The target was a glutamine amidotransferase domain-containing protein from Gammaproteobacteria.

Target sequence: MQVGILQCDNVRSSLSEAHGEYPAMIEKGFSGLDDGSPFTFRVYPVFEGVLPDQVDECEAYVITGSRYSVLDTEELWIHQLQNFIVRLNKATIKTIGICFGHQIMAVAMGGKVARADCGWQIGVHRSRVLQSKGFMQPPAEHFDLAMLCEDQVDKIPDTATVLAATPQCEYAMLMYGEHFLGTQGHPEFSPHFAKALLNIRQEEFPSKRFDKGMASFSERPPDGELLFMWFSHFLLQGREEAPADVVND

Starting minibinder sequence: MTKKEEKGLKELIKIVNDYGEAAKLNNYEKSDEREKAFIKALLKYIEKKYNEEEYEYLSNRILEYIKSQ

A model of the two together, with the target as the first chain:
């Protein structure tokens, strides 16, 4: 399966040499699960105005995080990405949105994004699973992910299914139909990268929130591997026979 | 009209058509706020990519095209 990575930002230059770019983090998340990963990747630098001409150029897509806000309406590429997501939805093409990608997917589906009342969400946060779907194997009642957001999905369309929430983020994981999946947290961030990113952005956060966020990575390792297993099953579901260990309703 | 301007206008028309298609697919009525934000972003894109003479030509042509839709 060829997966298009819709790249919505670059890694800051002070960090990119040591940590790589966002597409590589996503590719590593998929390939790190097992040898012989069924995925190949094509990168589209969407933040530079480069999108697929046709929705079927790839069999599925992943939308990365970004330092930009979905609310940055002066950025043409954000409008173009939103329009492309609408076309992906019409064609029922499997798509995963991470952080910014989760938010712009929600907006494209008729939802709204707003500044979170709680302010910055940084560090490792625990999501409670509210609904299980067949792709969520192995099953879990909770999962921990690195968060880095000031905005969040505020309103969802009636077609959305809420799969997970945190006390601060009601819509931590959303599903639309059987083909769109979004998470507010970053399963692609290593603890090392996430902490490095928080350090260079330290001045943007309240000091107590920064200290708590940094400490959280030692207290609770994020569940990136689990989430990439779920992502893999989500992308392959309905294309191939379900794995023998999948529990159907 | 230069070759650069001709190519630029074709690109801009495609961007506008994609916006119009997405609006229809979402089955939502034309929103003054959403359209205004899109047009502002489009004009800013042209300003960044082209010089003043090219900007004046392309912005006028694409705004006429949008109005005709």

All structures described here were computed models of the binder with its target, and all outcomes were predictions drawn from them rather than measurements.

The first step mutated Ala41 to Met in the binder's second helix, and the predicted effect was strongly negative. Alanine had rested against target Glu74 and Leu76. Methionine also reached target Thr73 and His79, but binder Phe38 lost its contacts with target Leu76 and His79. The longer side chain probably crowded a closely fitted surface, and the starting design was kept.

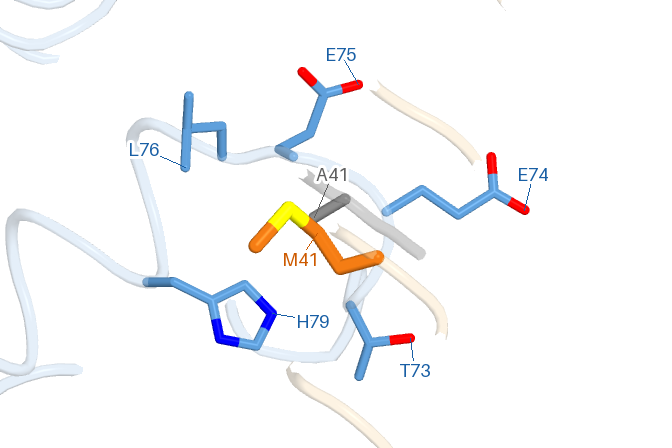
Binder Ala41 to Met, with the old side chain in gray, the new one in orange, and target Thr73, Glu74, Glu75, Leu76 and His79 in blue. Throughout, dashed lines are the polar contacts of just the one model drawn; a bond that most other predictions lack is treated as absent in the text.

The second step combined Glu29 to Ile, in the loop between the helices, with Lys48 to Arg in the second helix. The result was superior by the score and became the best design so far. Neither original residue had held a steady target contact, whereas Ile29 lay against target Val86 and Arg48 formed a salt bridge with target Glu75. Binder Glu21 also gained a salt bridge to target Arg87, while binder Lys40 lost one to target Glu74. Either the added hydrophobic contact or arginine's longer reach could have helped.

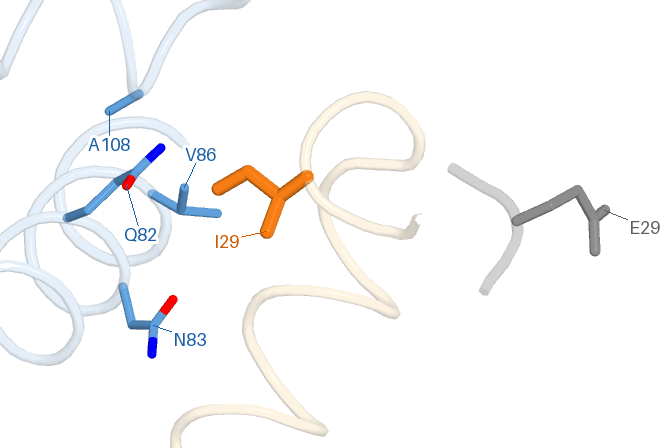
Glu29 to Ile near target Gln82, Asn83, Val86 and Ala108, with the old binder laid onto the new pose.

On this background, Tyr19 to Trp in the first helix and Asn26 to Glu in the loop gave a design that was inferior by the score. Both aromatic residues only grazed target Asn83. Asn26, however, had touched target Val86 and hydrogen-bonded to the backbone of target Ala108, and glutamate did neither. Unlike an amide, a carboxylate cannot donate a hydrogen bond, and its charge may have suited this site poorly. Both mutations were dropped.

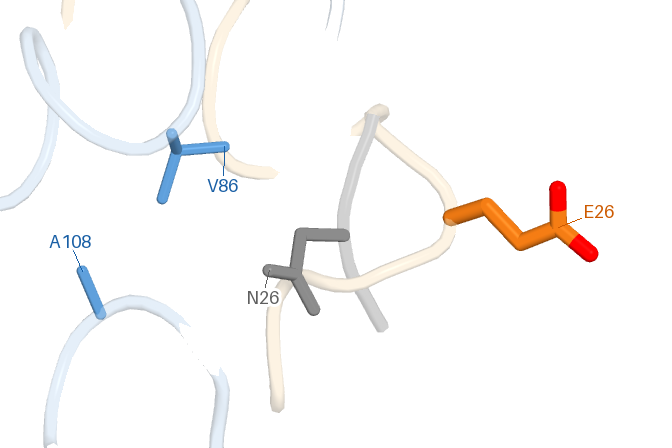
Asn26 to Glu beside target Val86 and Ala108.

Next came Ile15 to Leu and Ala22 to Ser, both in the first helix, with a negative predicted effect. Leucine kept isoleucine's contact with target Gln80 but lost target Leu76. Serine gained a hydrogen bond to the backbone of target Asn83 but gave up alanine's contact with target Val86. The new bond apparently did not make up for the lost hydrophobic packing, and neither mutation was kept.

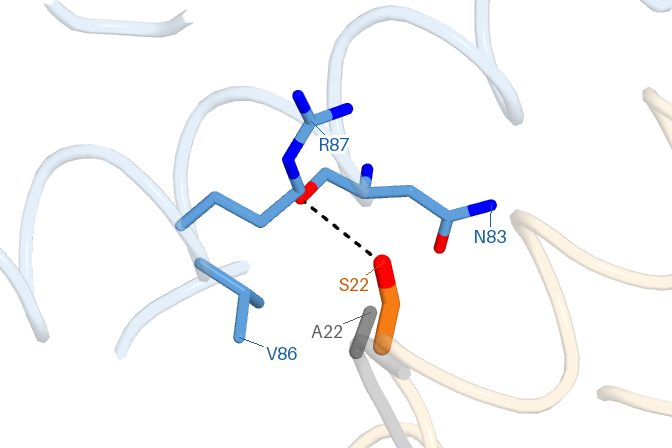
Ala22 to Ser with target Asn83, Val86 and Arg87.

Pairing Ile15 to Leu with Leu25 to Val, also in the first helix, produced a variant far inferior by the score, which was discarded. Leu15 again missed target Leu76. Leu25 had lain against target Arg87 and Lys90, whose long side chains offer nonpolar surface, but the shorter valine reached only the lysine. The salt bridges from binder Asp18 and Glu21 to target Arg87 also disappeared, suggesting a looser fit along this helix.

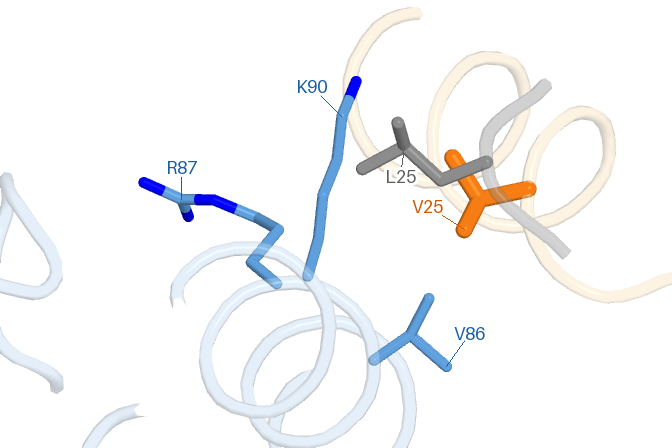
Leu25 to Val facing target Val86, Arg87 and Lys90.

The sixth step introduced Ala22 to Thr and Ala41 to Lys, one in each helix, and its predicted effect was sharply negative. Ala22 had sat against target Asn83 and Val86, and Ala41 against target Glu74 and Leu76. The variant could not be placed reliably on the target and was set aside. Crowding at either small residue was a plausible cause, consistent with the earlier methionine at position 41.

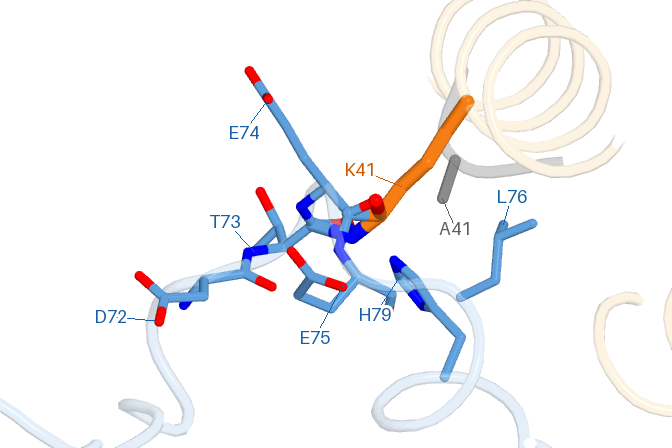
Ala41 to Lys among target residues Asp72 to Leu76 and His79.

Mutating Lys14 to Leu in the first helix left the score about level, so lysine stayed. It had only brushed target Asp53, and leucine found no steady partner. A few contacts lapsed elsewhere, including that of binder Ile15 with target Gln80, without evident cost.

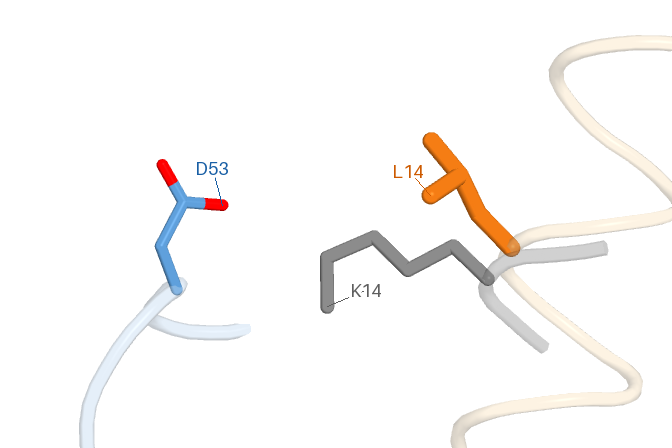
Lys14 to Leu near target Asp53.

Two loop mutations, Asn26 to Ser and Ile29 to Lys, together had a neutral predicted effect and were not adopted. Serine still touched target Val86 but lacked the hydrogen bond to target Ala108, while lysine lost isoleucine's contact with that same valine. Neither the hydrogen bond nor the hydrophobic residue at binder position 29 therefore appeared essential.

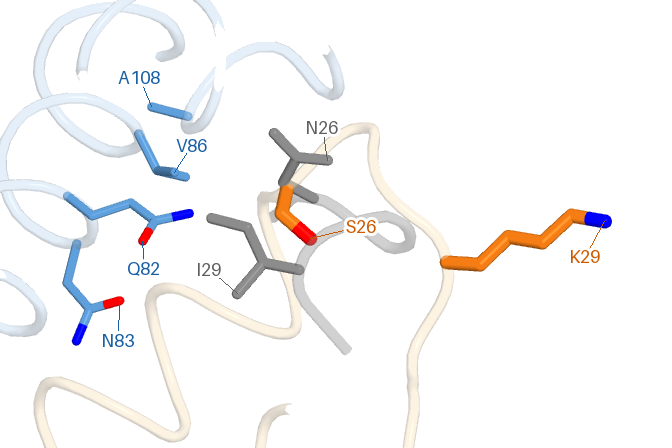
Asn26 to Ser and Ile29 to Lys with target Gln82, Asn83, Val86 and Ala108.

In the ninth step, Glu35 to Lys in the second helix proved superior by the score and was carried forward in the best design so far. Neither residue made steady contact with the target, so the contacts did not explain the gain. The charge reversal might have acted through longer-range electrostatics or within the binder itself.

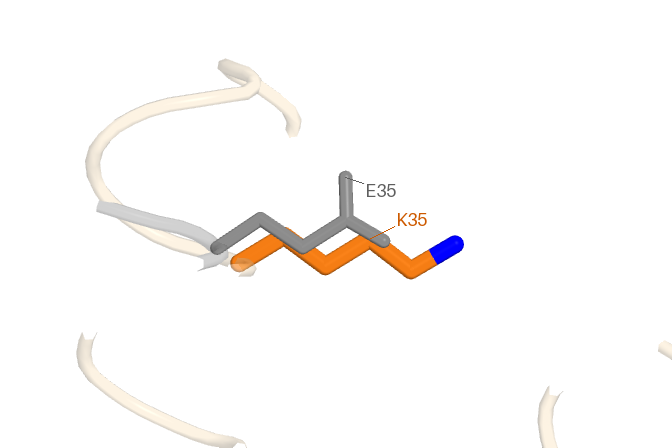
Glu35 to Lys, with no target residue close enough to be drawn.

Asn26 to Glu was then combined with Lys40 to Leu in the second helix. The predicted effect was strongly negative, and the pair was rejected. No dependable pose emerged from which to read new contacts. Lys40 had no steady target partner by this stage, whereas Asn26 engaged target Val86 and Ala108. Suspicion thus fell again on the glutamate, although it was never tested alone.

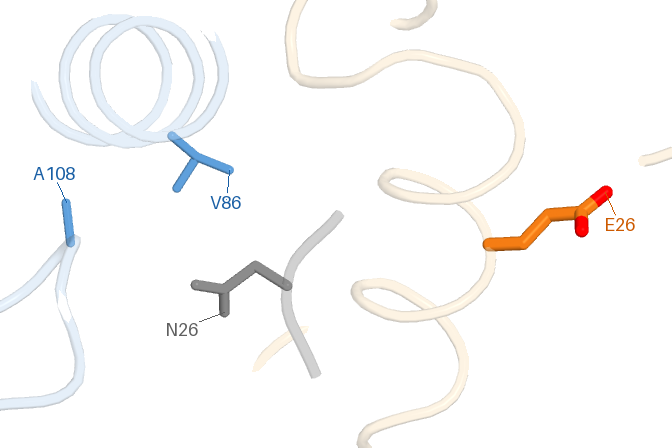
Asn26 to Glu near target Val86 and Ala108, with the variant laid onto the earlier design's pose.

With Arg34 to Trp and Leu42 to Asp, both in the second helix, the design was far inferior by the score and was not retained. Its position on the target became uncertain. Arg34 had lain against target His79 and hydrogen-bonded to target Gln82, while Leu42 had contacted target Leu76. A charged aspartate beside that leucine would probably be costly, though the bulky tryptophan could also have been responsible.

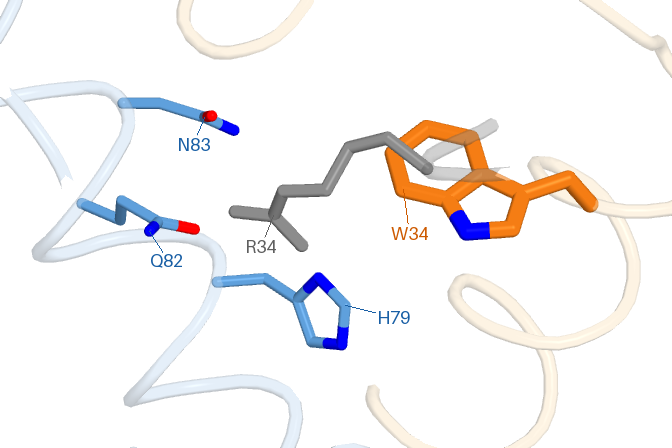
Arg34 to Trp near target His79, Gln82 and Asn83, with the variant superimposed on the earlier design's pose.

The single mutation Tyr45 to Lys, further along that helix, had a large negative predicted effect, so tyrosine remained. It had packed against target Leu76, and with lysine in its place the complex could not be modeled with confidence. A flexible, charged side chain was presumably a poor substitute for a broad aromatic face.

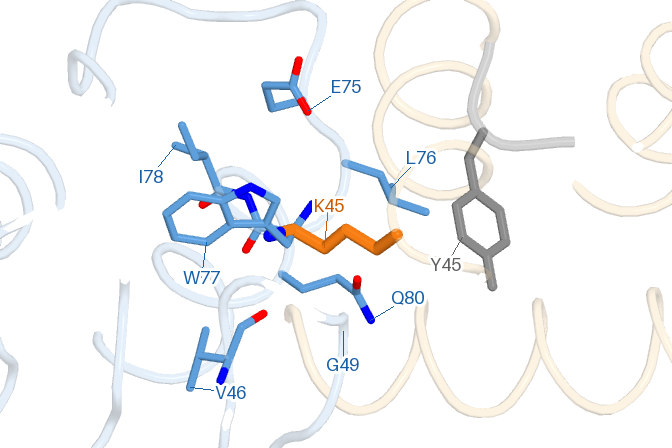
Tyr45 to Lys, overlaid on the earlier design's pose, with target residues including Glu75, Leu76, Trp77, Ile78 and Gln80.

The score was essentially unchanged by Asn51 to Thr, in the loop after the second helix, and the mutation was left out. Neither side chain engaged the target steadily, as expected of a position outside the interface.

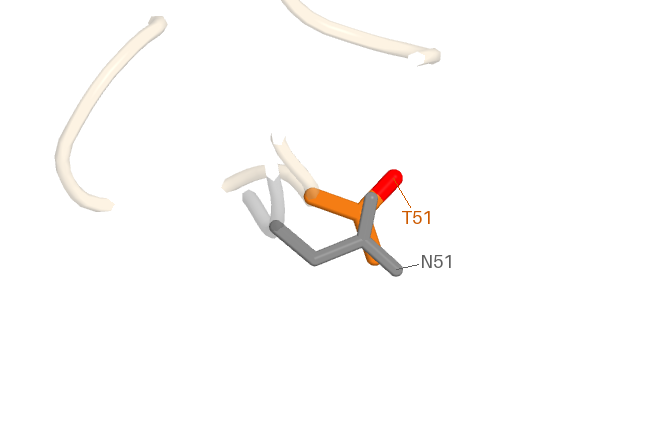
Asn51 to Thr, with no target residue near enough to be shown.

The fourteenth step tested Ile15 to Leu alone, and the variant was inferior by the score. Once more the contact with target Gln80 survived and that with target Leu76 was lost. Because the two side chains are equal in size and similarly hydrophobic, the difference probably lay in where they branch. Isoleucine was retained.

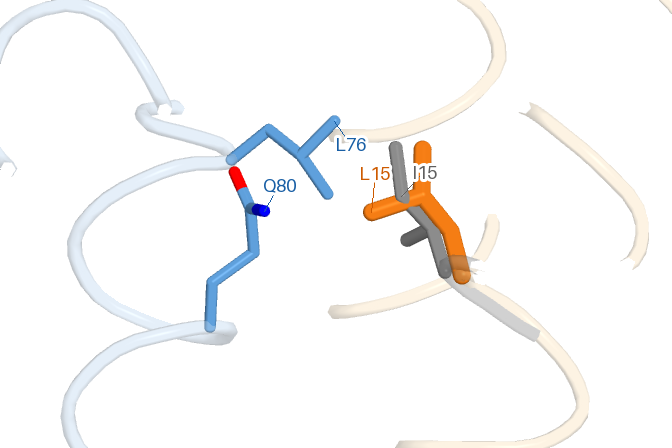
Ile15 to Leu beside target Leu76 and Gln80.

For Asp18 to Ala in the first helix together with Arg48 to Asn in the second, the predicted effect was heavily negative, and neither was kept. Asp18 had formed a salt bridge with target Arg87, and Arg48 with target Glu75. Alanine only skimmed target Asn83 and Arg87, and asparagine had no steady partner. At least one charge pair likely mattered, but their contributions could not be separated.

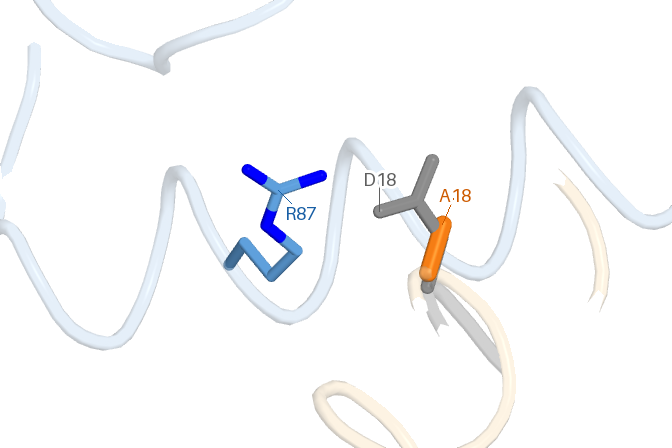
Asp18 to Ala opposite target Arg87.

Mutation of Tyr19 to Lys in the first helix yielded a design far inferior by the score, with no reliable placement on the target. Tyrosine's marginal contact with target Asn83 did not account for so large a loss. The ring may instead have supported the binder's own fold.

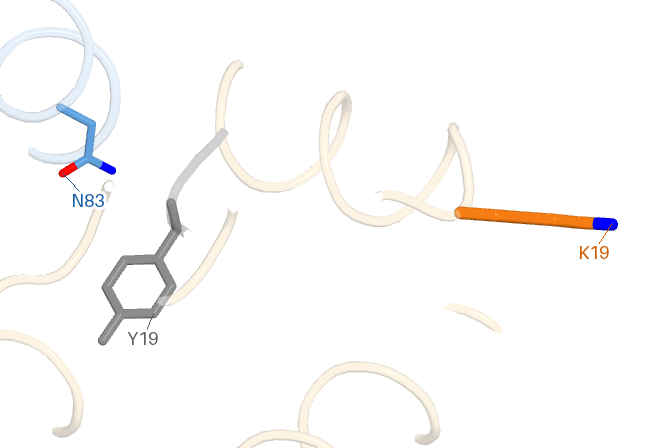
Tyr19 to Lys near target Asn83, with the variant laid onto the earlier design's pose.

The best design overall was therefore that of the ninth step, carrying Glu29 to Ile, Glu35 to Lys and Lys48 to Arg. It was far superior to the starting design by the score, and its interface was predicted with confidence.

Final sequence: MTKKEEKGLKELIKIVNDYGEAAKLNNYIKSDERKKAFIKALLKYIERKYNEEEYEYLSNRILEYIKSQ

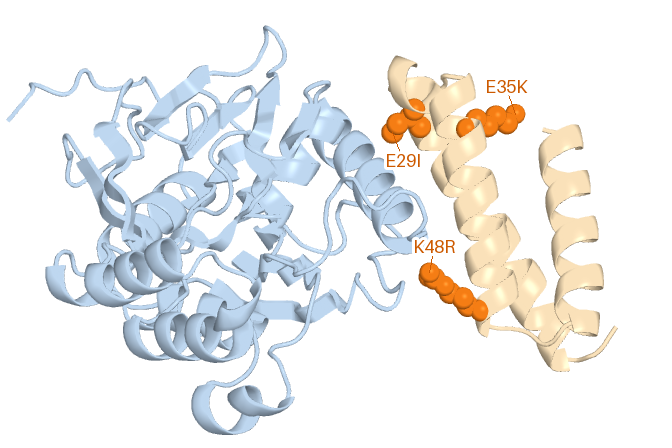
The final complex, with the target in pale blue, the binder in pale orange, and side chains that differ from the start as orange spheres.

Taken together, the predictions favored a binder that surrounded target Leu76 with nonpolar side chains: Ile15, Phe38, Ala41, Leu42 and Tyr45. Single mutations supported isoleucine over leucine at position 15, a small residue at 41 and tyrosine over lysine at 45. A second patch, around target Asn83, Val86, Arg87 and Lys90, was met by the binder's small Ala22, longer hydrophobic Leu25 and neutral polar Asn26, although the evidence there came from paired mutations. Binder Arg34 engaged target His79 and Gln82 between the patches.

Complementary charges bordered this core in the final model, with binder Lys14, Asp18, Lys44 and Arg48 bridging to target Asp53, Arg87, Glu74 and Glu75, respectively. Binder Lys14 appeared replaceable, as did Ile29, which had no steady target contact in that model. Binder Tyr19 and Lys35 were favored despite little or no direct contact. The predictions argued against enlarging the binder's interface alanines, shortening Leu25, placing glutamate at position 26, removing the Asp18 and Arg48 salt bridges together, or putting charge into the hydrophobic cluster around target Leu76.